Mutations of a nanobody against a CENP-V/GFA domain protein

A tryptophan on a β-strand, flanked by a loop phenylalanine, marked the binding site on the target, a CENP-V/GFA domain-containing protein from Pseudomonadota. All structures and effects described here came from computational prediction, and none was confirmed by experiment.

Target sequence: MSDIYQGSCLCTAVRYELQTAPKAVSHCHCSQCRKGHGALFATYGSVPRGALRILEGADYLTEYPSSESVLRAFCARCGSSLFWSRSQGEFADWISVALATLDTPFTPQKHKHIHLDSAVHGYPHT

Starting nanobody sequence: QVQLVESGGGLVQAGGTLKLSCAASGSDTDDLLMAWYRQAPGKQRELVASIDFFDSTYYADSVKGRFTISKDNAENTLYLRMNSLKPEDTAVYYCKASDELVEDLGEYWGQGTQVTVSS

Backbone model:
């Protein structure tokens, strides 16, 4: 049976649903992820684009092109970072979700830290 | 670390069949997006077929209907069954796996296996 996962931005104007469990979970420490979230790292999991449904607030979703092919979606009302995706290439049919915005409990069985060479020094993250 | 080892290549006459294997270690195949690529001499590496975390498959037009990608998660192995082989299929075939889709760090490649199709 497939599980359904719901999430939302801080102000709850944007609400979304994942029709499958997120896969390929990573904690990204690159400078763009840190600045984009105002955080030491950002945690993402990925689903096929067709498995993501925006239940409410699509008009508040704003995309920022943070690099040539990378789009970062956030709520224009409250600023919550919600999605990461590529506009072209091999993974363009996938979308990555900021897992901290999930409201449904989700515990990934596997996850890893990436871009640790760009991590903020002095914070343990094991 | 994910490691990938291909096998099953060789010389075959046109119209023949080969089955390539890619043994994975360091991660379970049901946690990997996996693909076969090929590179003929003097050409760029090209995608042949892929299979995602949910077993959804993709095939390049040049091989659709002739090749079948599959995986066996119990054996942690990816396969490519190649039927009706043509001289144009001659290439080194590479197994590729991806274990994350955010940024470029989650990509792993095998060393390749030679497939040669004679007329």

Numbering runs sequentially along each chain, not by an antibody scheme. The nanobody's CDR loops gathered around that tryptophan, target Trp94, while their acidic residues reached nearby lysines and arginines. Each mutant was made from, and compared with, the best design so far, termed the parent sequence. All mutations were in the binder.

Asp104Glu lengthened a CDR3 residue that formed a salt bridge with target Arg86. The binder was predicted to end up binding about as well as before, and the parent sequence was kept. Glu104 only grazed Arg86, suggesting that the bridge contributed little.

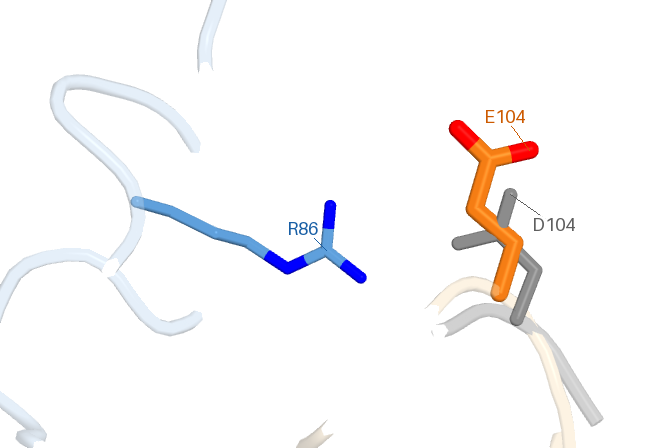
Asp104Glu beside target Arg86, with the old side chain gray, the new one orange and target residues blue. Each close-up shows one of several predicted models, with close polar atoms joined by dashes; the text counts only contacts that most of the models share.

Asp52Arg and Val102Phe replaced a CDR2 residue resting on target Trp94 and a CDR3 residue against target Tyr44 and Trp84. Predicted binding by this mutant trailed that of the parent sequence. No reliable pose emerged, though either larger side chain may have crowded the interface.

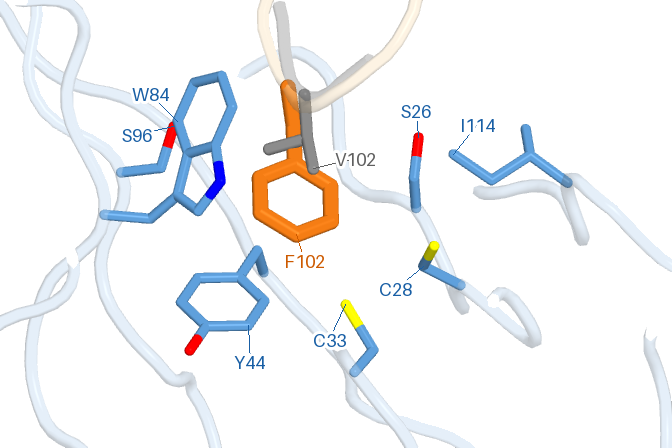
Val102Phe near target Tyr44, Trp84 and Ile114.

Asp28Asn and Asp31Gly removed the CDR1 carboxylates paired with target Lys110. For this mutant, computed binding was lower. Its placement was uncertain, but leaving the lysine without these acidic partners was a plausible cause.

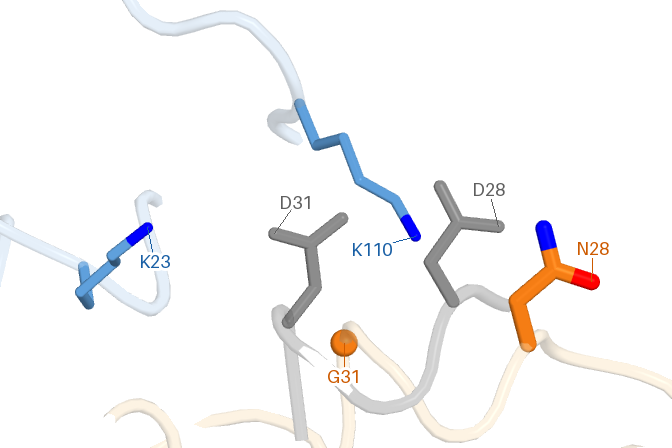
Asp28Asn and Asp31Gly near target Lys23 and Lys110.

Leu101Ile altered a CDR3 residue lying against target Ser46, Phe91 and Trp94. The modelled binder ended up binding much as before, and the mutation was not retained. Ile101 kept those neighbours, reached target Ala24 and made a backbone hydrogen bond to Arg86. Binder Glu100 gained a hydrogen bond to target Ser26, while binder Tyr37 lost one to Glu90. The patch apparently accepted either aliphatic shape.

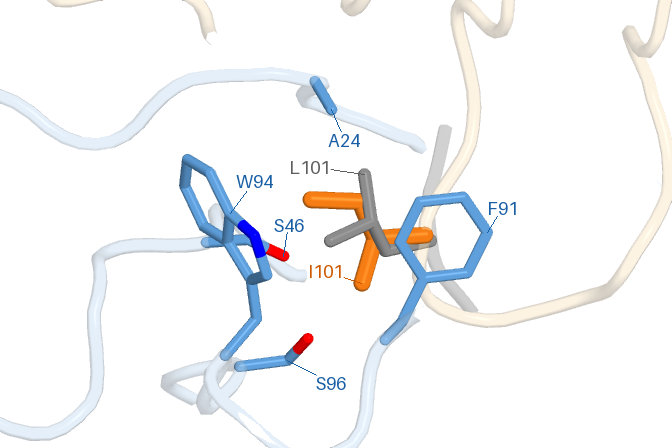
Leu101Ile among target Ala24, Ser46, Phe91 and Trp94.

Phe53Tyr changed a CDR2 ring set against target Lys23 and Trp94, and Glu103Leu replaced a CDR3 residue that bridged to target Arg72 and touched Ile114 and His115. Predicted binding fell short of that of the parent sequence. Without a dependable pose, the cost of adding a hydroxyl could not be separated from that of making position 103 nonpolar.

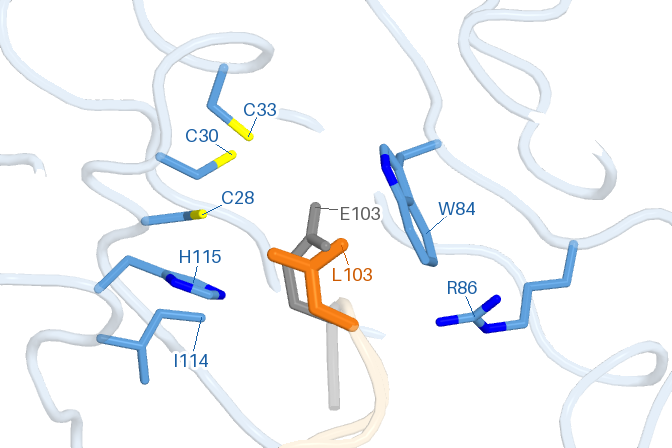
Glu103Leu near target Arg86, Ile114 and His115.

Phe54Leu shrank a CDR2 residue spanning target Thr20, Lys23, Pro48 and Trp94, while Asp104Tyr replaced the partner of target Arg86. Computed binding held steady, and the parent sequence stood. Leu54 retained only Pro48, and Tyr104 lay against target His115. Either the lost contacts mattered little or the new one offset them.

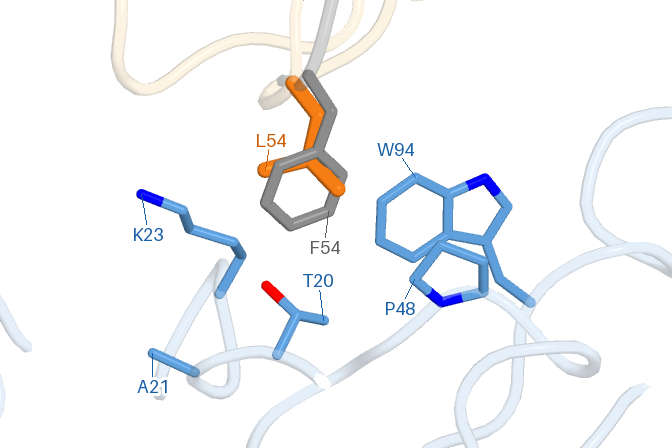
Phe54Leu near target Thr20, Lys23, Pro48 and Trp94.

Asp30Leu changed a CDR1 residue that just brushed target Lys23, and Lys96Arg changed the CDR3 residue ion-paired with target Glu90. This binder was expected to bind worse. It could not be placed with confidence, so the cause remained open, although Arg96 at least preserved the positive charge.

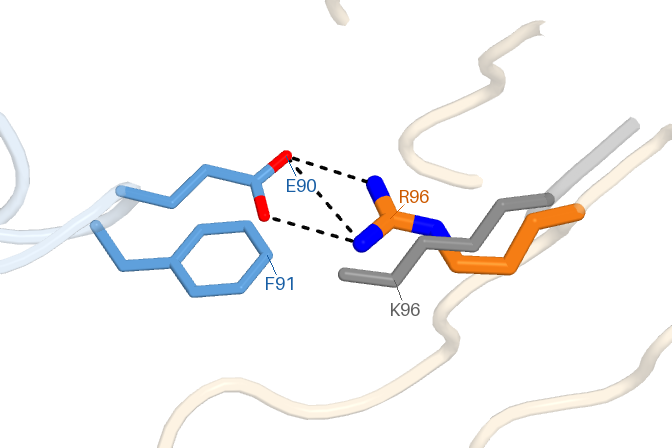
Lys96Arg beside target Glu90 and Phe91.

Asp28Tyr replaced an acid paired with target Lys110, and Glu103Leu again replaced the one paired with target Arg72. Modelled binding by the mutant lagged behind that of the parent sequence. No trustworthy pose was obtained. Both positions had now featured in earlier losses, but neither had been changed alone.

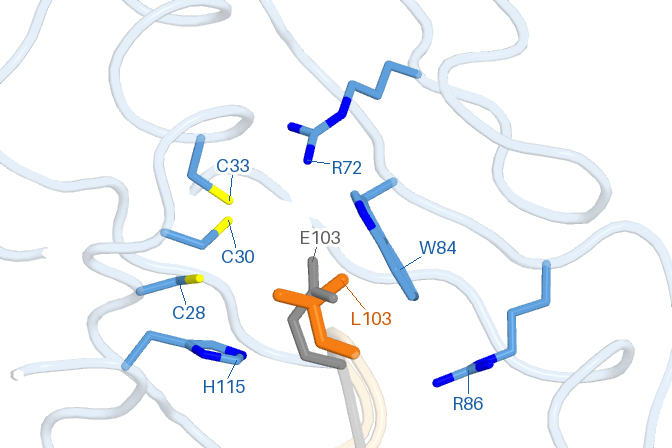
Glu103Leu near target Arg72, Trp84, Arg86 and His115.

Asp31Thr neutralized a partner of target Lys110, and Phe54Tyr added a hydroxyl to the ring over target Thr20, Lys23, Pro48 and Trp94. Predicted binding was essentially unchanged, and neither mutation was adopted. Thr31 still touched Lys110, without a salt bridge, while Tyr54 kept the ring's contacts and hydrogen-bonded to the backbone of target Ala21. Binder Asp28 may have sufficed for the lysine, or the new bond may have compensated.

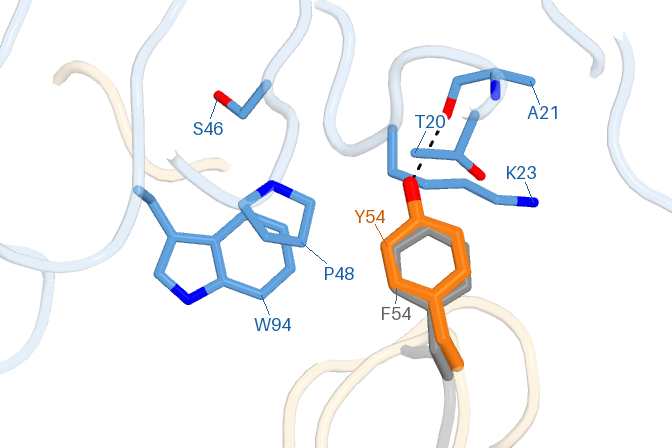
Phe54Tyr near target Thr20, Ala21, Lys23, Pro48 and Trp94.

Leu101Pro and Val102Leu reshaped adjacent CDR3 residues, the former against target Ser46, Phe91 and Trp94, the latter against Tyr44 and Trp84. The binder ended up with better predicted binding and became the parent sequence. Pro101 exchanged Ser46 for target Ala24 while keeping both aromatics, and Leu102 extended to target Ile114. Binder Phe53 gained contact with Phe91 and a backbone hydrogen bond to Lys23, and binder Leu33 reached Glu90. Binder Tyr37 lost its bond to Glu90, and Leu105 left His115. Proline may have stiffened the loop while leucine filled the hydrophobic surface more completely, but their shares were not separable.

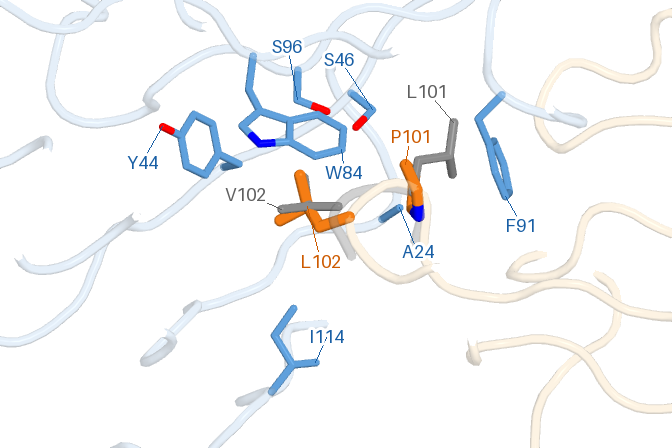
Leu101Pro and Val102Leu among target Ala24, Tyr44, Trp84, Phe91 and Ile114.

Asp28Asn removed a charge facing target Lys110, and Phe53Ser removed a ring that now touched target Lys23, Ala24, Phe91 and Trp94. Predicted binding trailed that of the new parent sequence. Asn28 scarcely reached Lys110, and Ser53 kept the backbone bond to Lys23 but packed only against Trp94. Binder Lys96 also lost packing with Glu90. A new salt bridge from binder Asp30 to Lys23 apparently could not repay these losses.

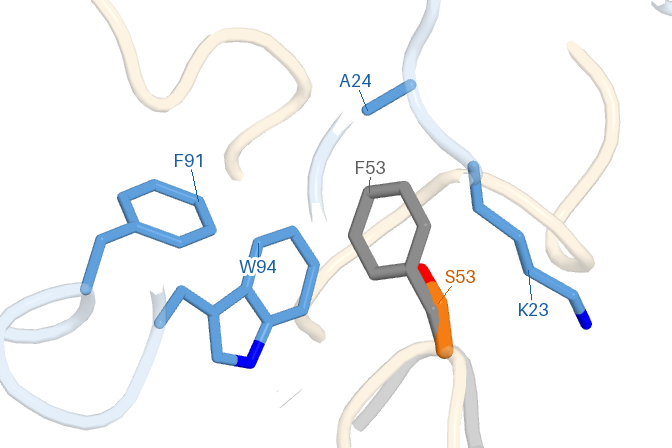
Phe53Ser near target Lys23, Ala24, Phe91 and Trp94.

Asp99Glu lengthened a CDR3 residue that held target Lys112 by a salt bridge and a backbone hydrogen bond, and Pro101Val replaced the proline on target Ala24, Phe91 and Trp94. Computed binding was far lower, with no credible pose. Since leucine and isoleucine had both been accommodated at 101, the longer acid was a suspect, although losing proline may also have mattered in the remodelled loop.

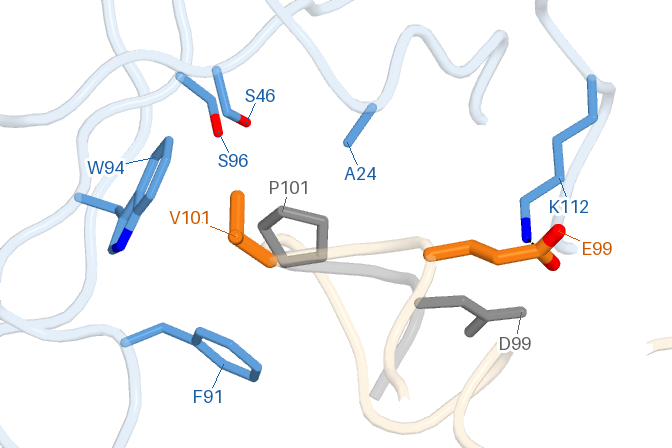
Asp99Glu and Pro101Val near target Ala24, Phe91, Trp94 and Lys112.

Pro101Leu and Leu102Pro swapped the residue facing target Ala24, Phe91 and Trp94 with the one facing Tyr44, Trp84 and Ile114. The binder was predicted to end up binding far worse and could not be positioned reliably. Leu101 had been accommodated at the start, so proline at 102 was the likelier problem, perhaps distorting the backbone or leaving the hydrophobic surface uncovered.

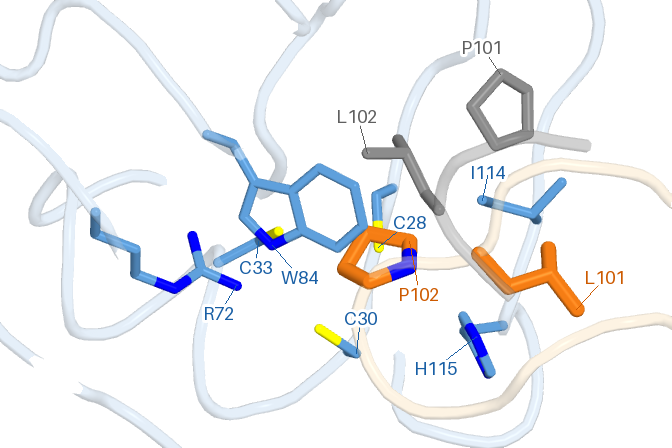
Pro101Leu and Leu102Pro near target Trp84, Ile114 and His115.

Tyr58Arg in CDR2 and Leu105Glu in CDR3 changed residues with no consistent target contact in the parent sequence. Predicted binding surpassed that of the parent, and both mutations were carried forward. Arg58 formed a salt bridge with target Asp93, whereas Glu105 still had no regular partner. The bridge was the more evident explanation, although neither mutation was tested alone.

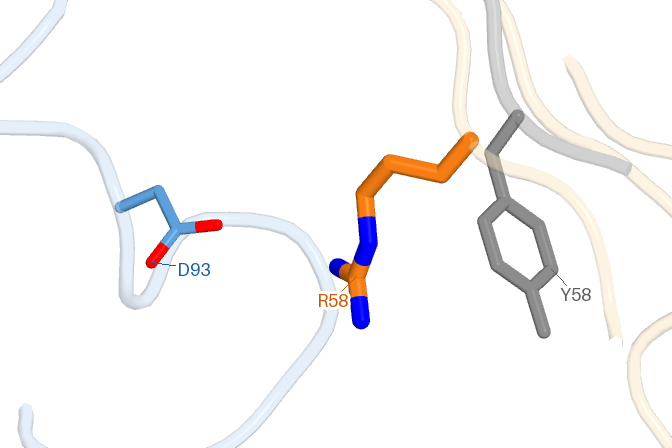
Tyr58Arg beside target Asp93.

Glu103Ser shortened a residue that by then only skimmed target Arg86, Ile114 and His115. For this mutant, predicted binding was higher, and it became the parent sequence. Ser103 packed against His115 and hydrogen-bonded to it. A small polar group seemed to suit this spot better than a loosely held glutamate, and leucine could not have offered the same side-chain bond.

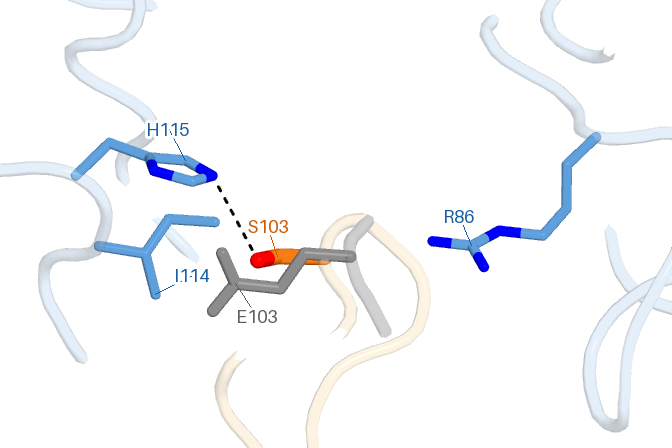
Glu103Ser near target Arg86, Ile114 and His115.

This design, carrying Tyr58Arg, Leu101Pro, Val102Leu, Glu103Ser and Leu105Glu, was the best overall. Its predicted binding was far better than that of the starting nanobody, though the modelled interface was only moderately confident.

Final nanobody sequence: QVQLVESGGGLVQAGGTLKLSCAASGSDTDDLLMAWYRQAPGKQRELVASIDFFDSTRYADSVKGRFTISKDNAENTLYLRMNSLKPEDTAVYYCKASDEPLSDEGEYWGQGTQVTVSS

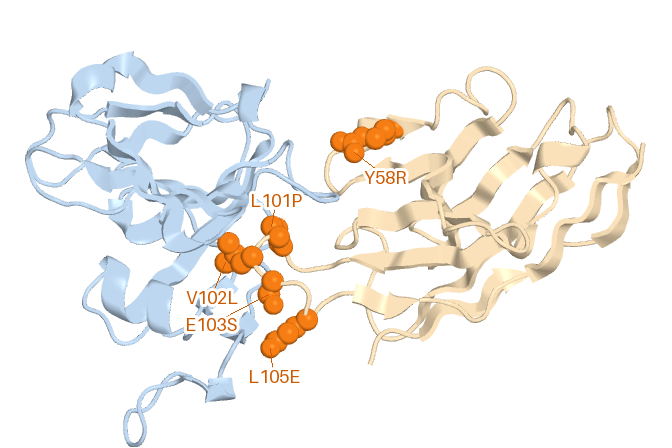
The final complex, with the target pale blue, the binder pale orange and side chains differing from the start as orange spheres.

Taken together, the predictions favored a hydrophobic centre with a polar rim. At the centre, binder Phe53 and Pro101 covered target Ala24, Phe91 and Trp94, and Leu102 covered Tyr44, Trp84 and Ile114. At the rim, the favored arrangement placed aspartates at binder positions 28 and 99 against target Lys110 and Lys112, Lys96 against Glu90, Arg58 against Asp93, and a small hydrogen-bonding residue at 103 against His115. Binder positions 54 and 104 appeared more tolerant. The predictions discouraged removing the charge at 28, replacing Phe53, lengthening Asp99, placing proline or phenylalanine at 102, and placing leucine at 103. Each of those cautions came from paired mutations, however, and so remained an inference about the individual position.